# Substitutions in an antibody Fv against a ubiquitin-like protein

The target is a ubiquitin-like domain-containing protein from Actinomycetota.

Target sequence: MSLQAHEEHHVEVVVTFAAAARPYEHEYPKATTVGQVLSDALAAFGIAADGTTRYYLLHDGSEVDAGTFLDDLRGGHGHGHQVKLALRTETISGSR

Starting Fv, with heavy (HC) and light (LC) chains each numbered sequentially: VH: EVQLVESGGGLVQPGGSLRLSCAASGFNLGSYFIHWVRQAPGKGLEWVAEFLLLGLITYYADSVKGRFTISADTSKNTAYLQMNSLRAEDTAVYYCARVRPPGDGPSPGGALAYWGQGTLVTVSS VL: DIQMTQSPSSLSASVGDRVTITCRASQSISSYLAWYQQKPGKAPKLLIYSASNLESGVPSRFSGSRSGTDFTLTISSLQPEDFATYYCQQGYGPIYTFGQGTKVEIK

All structures and binding changes described here are computational predictions, not experimental observations.

## HC Asp104→Lys

Problem: Does the HC Asp104→Lys mutant show enhanced predicted affinity over the starting template?

Solution: Yes, predicted affinity is enhanced. This CDR-H3 aspartate has no stable target contact, and lysine only grazes target His26. The charge reversal may matter, but contacts do not explain the gain. The mutant becomes the template.

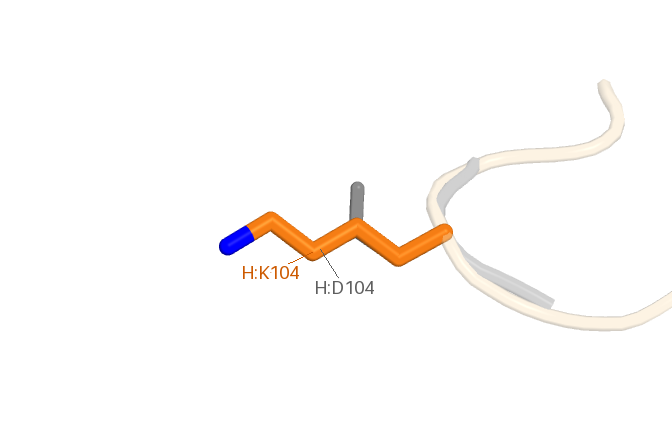
HC Asp104→Lys, with the old side chain gray and the new one orange; target residues, otherwise blue, are too distant to appear. The close-ups each come from a single predicted structure, whose polar contacts are dashed; the text counts only contacts that most of the models share.

## HC Leu53→Arg

Problem: Is HC Leu53→Arg predicted to compromise recognition of the target?

Solution: Yes, predicted recognition is severely compromised. In CDR-H2, leucine brushes target Ala49, whereas arginine hydrogen-bonds to the backbone of target Gly51, and HC Ser31 gains contacts too. Accommodating a charge here may cost more than these interactions repay. Leucine stays.

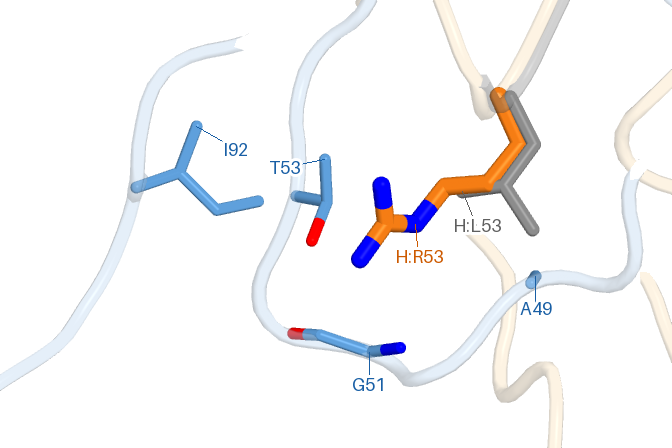
HC Leu53→Arg beside target Ala49, Gly51, Thr53 and Ile92.

## LC Tyr92→Phe

Problem: Does LC Tyr92→Phe bring about stronger modelled binding than the template's?

Solution: No; modelled binding roughly matches it. Either CDR-L3 ring rests against target Ala31 and Phe69, suggesting that the hydroxyl contributes little. The template is unchanged.

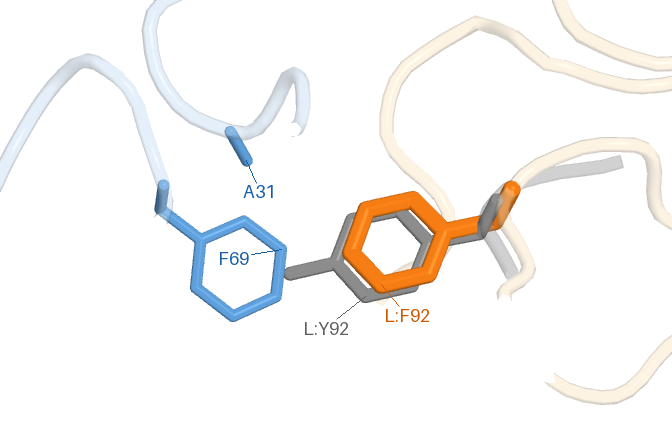
LC Tyr92→Phe beside target Ala31 and Phe69.

## HC Leu53→Phe

Problem: True or false: the HC Leu53→Phe mutant is predicted to bind less tightly than the template.

Solution: False; predicted binding is roughly equal. Phenylalanine meets target Ala49 more fully than leucine, without benefit, and is not kept. Tolerance of this ring suggests that arginine's difficulty is charge rather than size.

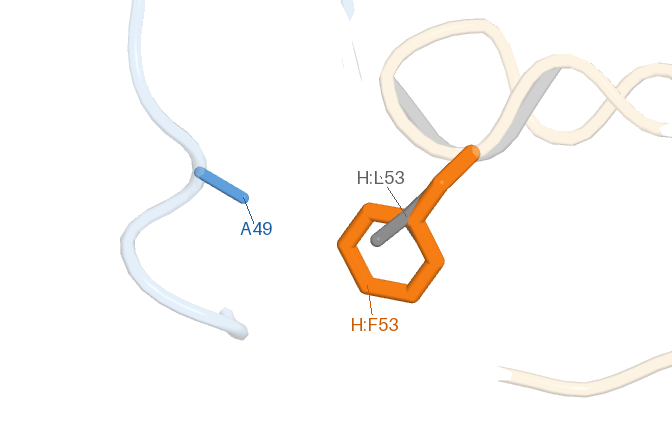
HC Leu53→Phe beside target Ala49.

## LC Ser30→Thr

Problem: Would the LC Ser30→Thr mutant be expected to bind less well than the template?

Solution: No, comparable binding is expected. Threonine firms up this CDR-L1 position's glancing contacts with target Glu8 and Pro29, while HC Leu56 loses contact with target Ile92. The effects may cancel, and serine stays.

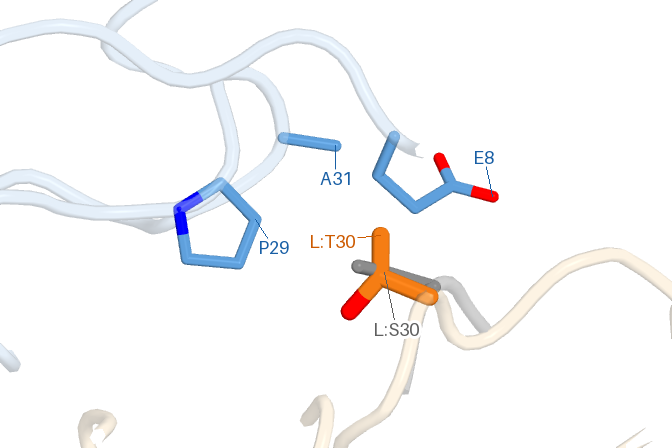
LC Ser30→Thr beside target Glu8, Pro29 and Ala31.

## HC Gly109→Ser

Problem: Does the HC Gly109→Ser mutant show enhanced computed affinity over the template?

Solution: No, computed affinity is comparable. Either CDR-H3 residue only skims target Gln36. Elsewhere, HC Ser31 gains packing against target Ala43, while HC Leu52 leaves target Leu42 and HC Gly105 loses its backbone hydrogen bond to target His26. Glycine is retained.

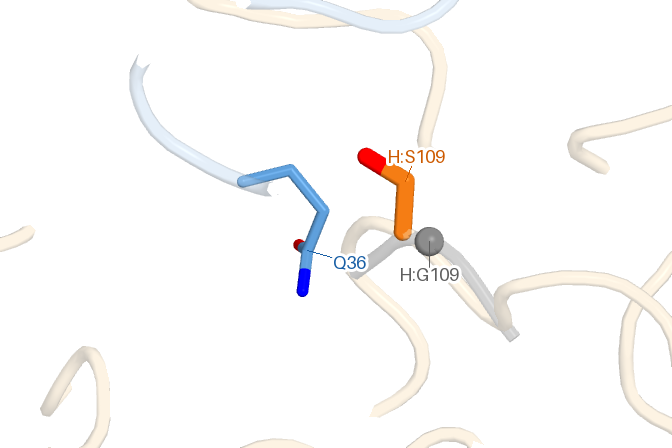
HC Gly109→Ser beside target Gln36.

## HC Val99→Glu

Problem: Is HC Val99→Glu expected to compromise recognition of the target?

Solution: No, recognition is expected to improve. Valine, at the base of CDR-H3, makes no lasting target contact. The longer glutamate hydrogen-bonds to Gln36 on the target's helix, so reach and a good acceptor group probably account for the gain. The substitution joins the template.

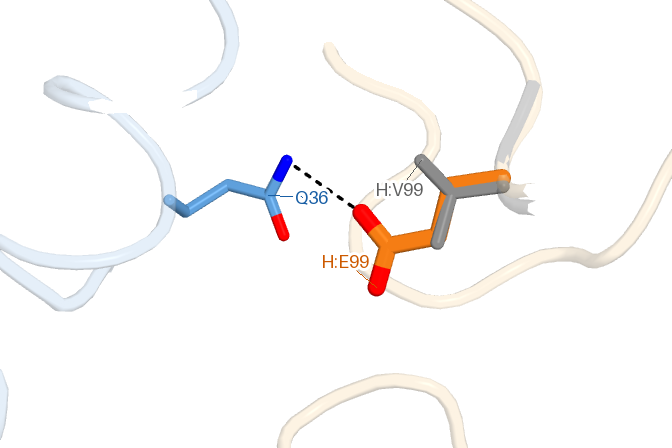
HC Val99→Glu beside target Gln36.

## HC Tyr59→Ala

Problem: Does HC Tyr59→Ala bring about stronger predicted binding than the template's?

Solution: No, predicted binding weakens. The CDR-H2 tyrosine lightly touches target Ala66 and Gly67, which alanine fails to reach. The salt bridge from LC Arg66 to target Glu8 also disappears. Tyrosine may help set the Fv's orientation, and it stays.

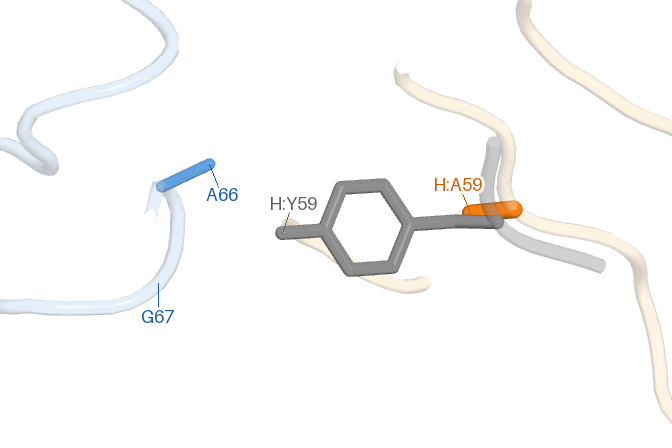
HC Tyr59→Ala beside target Ala66 and Gly67.

## LC Tyr92→Val

Problem: True or false: the LC Tyr92→Val mutant is predicted to bind less tightly than the template.

Solution: False; it is predicted to bind more tightly. Valine keeps the contact with target Phe69 but gives up target Ala31, and HC Leu52 parts from target Leu42. These losses do not explain the improvement, though a compact hydrophobic group may fit more easily than either aromatic ring. Valine enters the template.

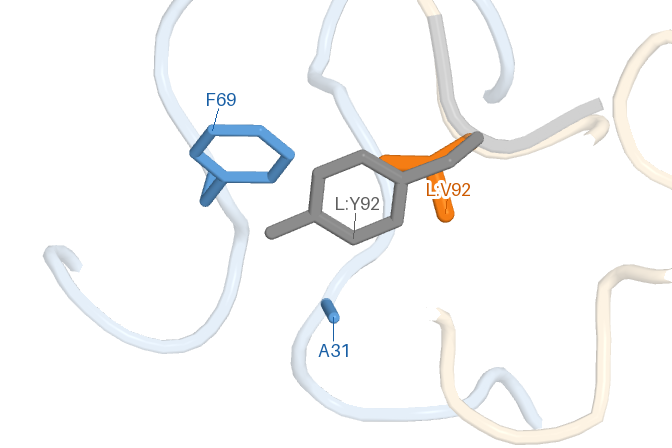
LC Tyr92→Val beside target Ala31 and Phe69.

## HC Gly110→Leu

Problem: Would the HC Gly110→Leu mutant be expected to bind less well than the template?

Solution: Yes, much weaker binding is predicted. Glycine grazes target Gln36, while leucine finds no steady partner. HC Pro102 loses target His26 and HC Pro106 meets target His10, suggesting that the bulkier, less flexible residue reshapes CDR-H3. Glycine stays.

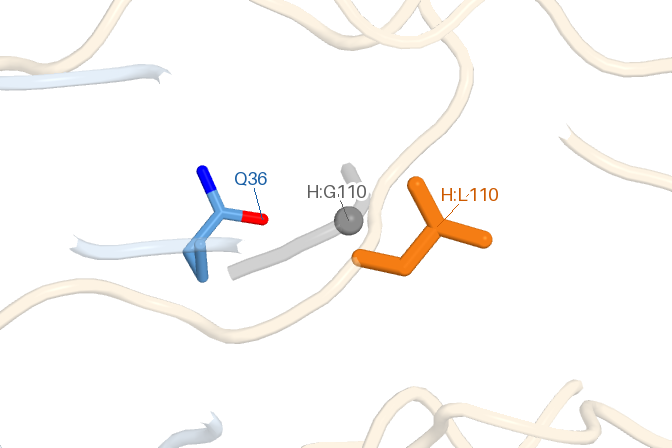
HC Gly110→Leu beside target Gln36.

## LC Ser28→Asn

Problem: Does the LC Ser28→Asn mutant show enhanced modelled affinity over the template?

Solution: No, modelled affinity is comparable. This CDR-L1 serine hydrogen-bonds to target Glu7 in the starting design but has no persistent contact in the current template. Asparagine makes none either and is not adopted.

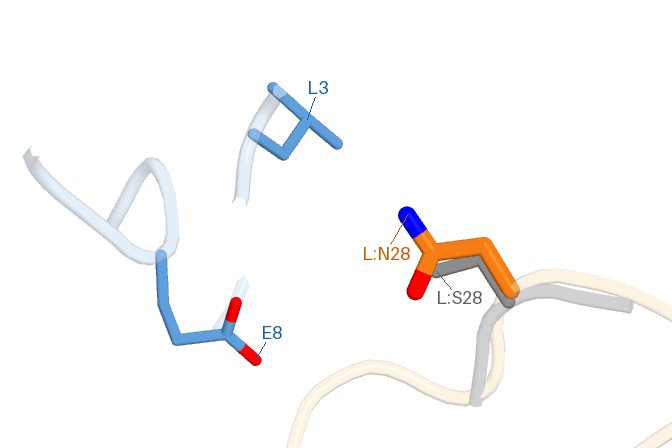
LC Ser28→Asn with target Leu3 and Glu8.

## HC Leu54→Ala

Problem: Is HC Leu54→Ala predicted to compromise recognition of the target?

Solution: No, predicted recognition is essentially unaffected. Alanine gives up this CDR-H2 leucine's packing against target Leu42, Ile47, Ala48, Ala49 and Tyr55, and HC Ser31 loses its helix contacts. However, the backbone-to-backbone hydrogen bond with target Tyr55 survives, HC Leu52 regains target Leu42, and HC Thr74 engages target Asp50, which may compensate. The template keeps leucine.

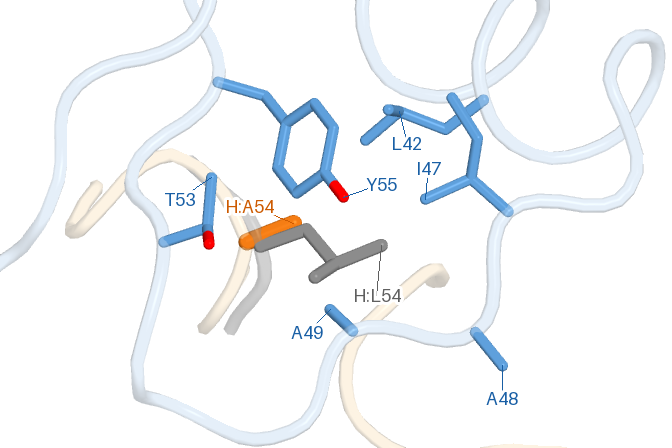
HC Leu54→Ala among target Leu42, Ile47, Ala48, Ala49, Thr53 and Tyr55.

## HC Ser31→Phe

Problem: Does HC Ser31→Phe bring about stronger computed binding than the template's?

Solution: No, computed binding weakens. This CDR-H1 position keeps its backbone hydrogen bond to target Ser39 and its contact with Ala43, but trades target Leu42 for Gly46 and Ile47. HC Asn28 and Leu54 lose target Ala48, and HC Thr74 loses target Ala49, as though the ring pushes that loop away. Serine stays.

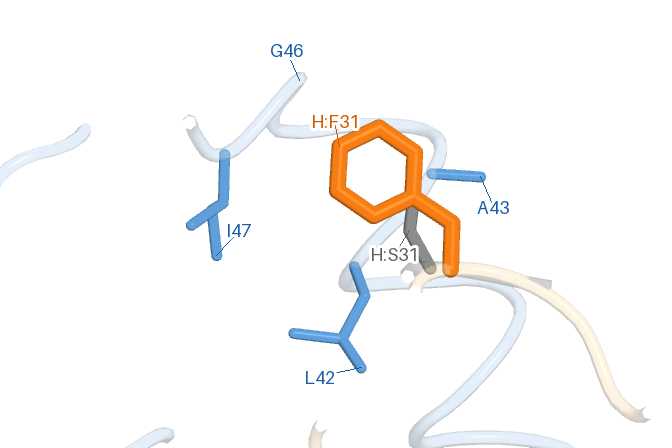
HC Ser31→Phe beside target Leu42, Ala43, Gly46 and Ile47.

## HC Tyr32→Phe

Problem: True or false: the HC Tyr32→Phe mutant is expected to bind less tightly than the template.

Solution: False; expected binding is roughly equal. Both CDR-H1 rings lie against target Ala43, so the hydroxyl seems dispensable. HC Leu53 gains packing against target Ala49 without evident benefit. The template is unchanged.

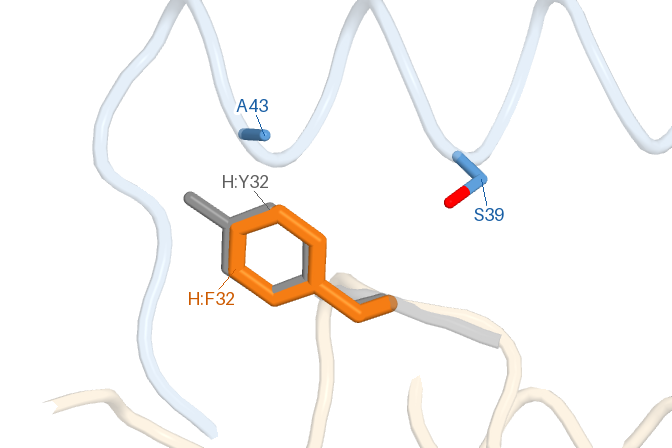
HC Tyr32→Phe beside target Ser39 and Ala43.

## LC Ser31→Thr

Problem: Would the LC Ser31→Thr mutant be expected to bind less well than the template?

Solution: No, comparable binding is predicted. Either CDR-L1 residue just brushes target Pro29, so the added methyl apparently has little to do. Serine remains.

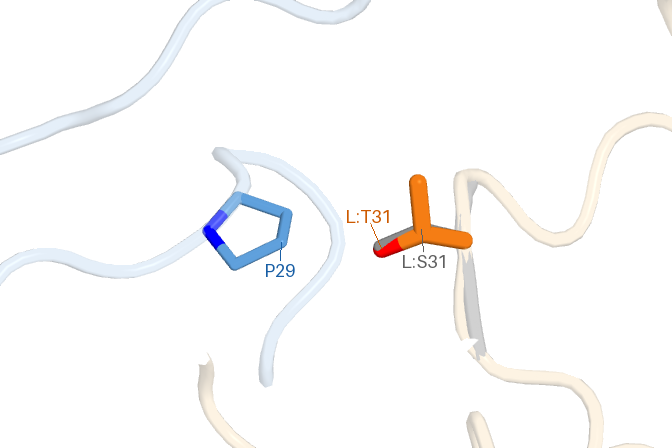
LC Ser31→Thr beside target Pro29.

## HC Phe33→Thr

Problem: Does the HC Phe33→Thr mutant show enhanced predicted affinity over the template?

Solution: No, predicted affinity is diminished. The CDR-H1 ring covers Gly35 and Ser39 on the target's helix, whereas threonine hydrogen-bonds to that serine through backbone and side chain. HC Ser31 loses its helix contacts, and HC Glu99 comes close to the like-charged target Asp40. The new bonds seemingly cannot offset lost packing and possible repulsion. Phenylalanine stays.

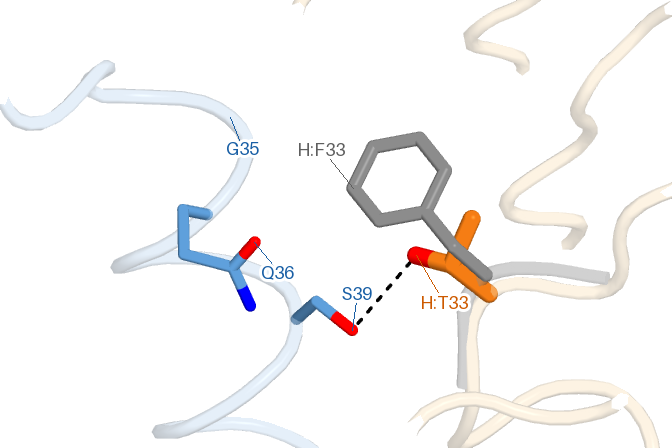
HC Phe33→Thr beside target Gly35, Gln36 and Ser39.

## HC Ser31→Ala

Problem: Is HC Ser31→Ala predicted to compromise recognition of the target?

Solution: No, predicted recognition is about the same. Alanine preserves the backbone hydrogen bond to target Ser39 and the packing against target Leu42 and Ala43. Given phenylalanine's result here, small size appears to matter more than the hydroxyl. The template keeps serine.

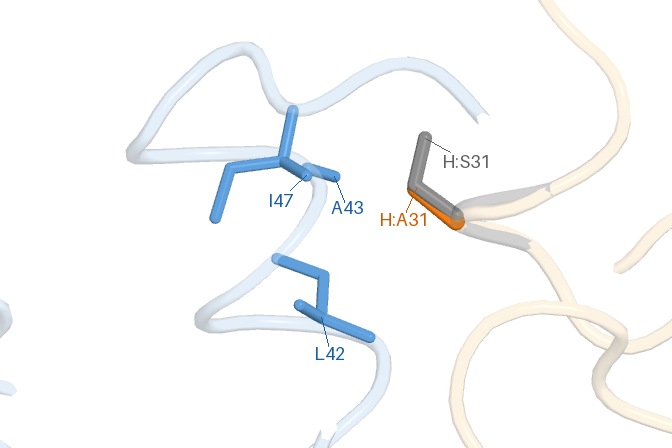
HC Ser31→Ala beside target Leu42, Ala43 and Ile47.

## HC Asp104→Lys, HC Val99→Glu and LC Tyr92→Val together

The best design carries these three substitutions and is predicted to bind far better than the starting Fv, with a confidently modelled interface.

Final sequence: VH: EVQLVESGGGLVQPGGSLRLSCAASGFNLGSYFIHWVRQAPGKGLEWVAEFLLLGLITYYADSVKGRFTISADTSKNTAYLQMNSLRAEDTAVYYCARERPPGKGPSPGGALAYWGQGTLVTVSS VL: DIQMTQSPSSLSASVGDRVTITCRASQSISSYLAWYQQKPGKAPKLLIYSASNLESGVPSRFSGSRSGTDFTLTISSLQPEDFATYYCQQGVGPIYTFGQGTKVEIK

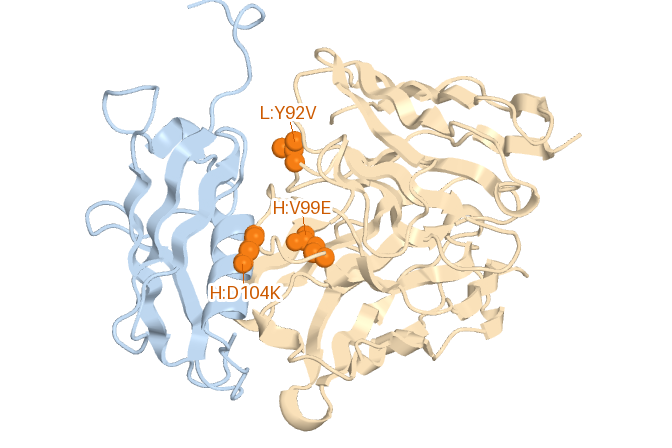
The final complex, with the target pale blue, the binder pale orange and the substituted side chains as orange spheres.

What does this target want from a binder? Along its helix, the predictions favor an aromatic ring at HC 33, a small residue at HC 31 and a glutamate at HC 99 that reaches target Gln36. They also favor lysine over aspartate at HC 104, and compact valine over a ring at LC 92, against target Phe69.

CDR-H2 supplies hydrophobic packing and a backbone bond from HC 54 to target Tyr55, which either leucine or alanine supports. HC Tyr59, which hydrogen-bonds to the backbone of target Gly67 in the final model, is preferred over alanine.

The predictions argue against arginine at HC 53, bulk at HC 31 or in place of HC Gly110, and trading the HC Phe33 ring for a small polar side chain, even one that adds hydrogen bonds.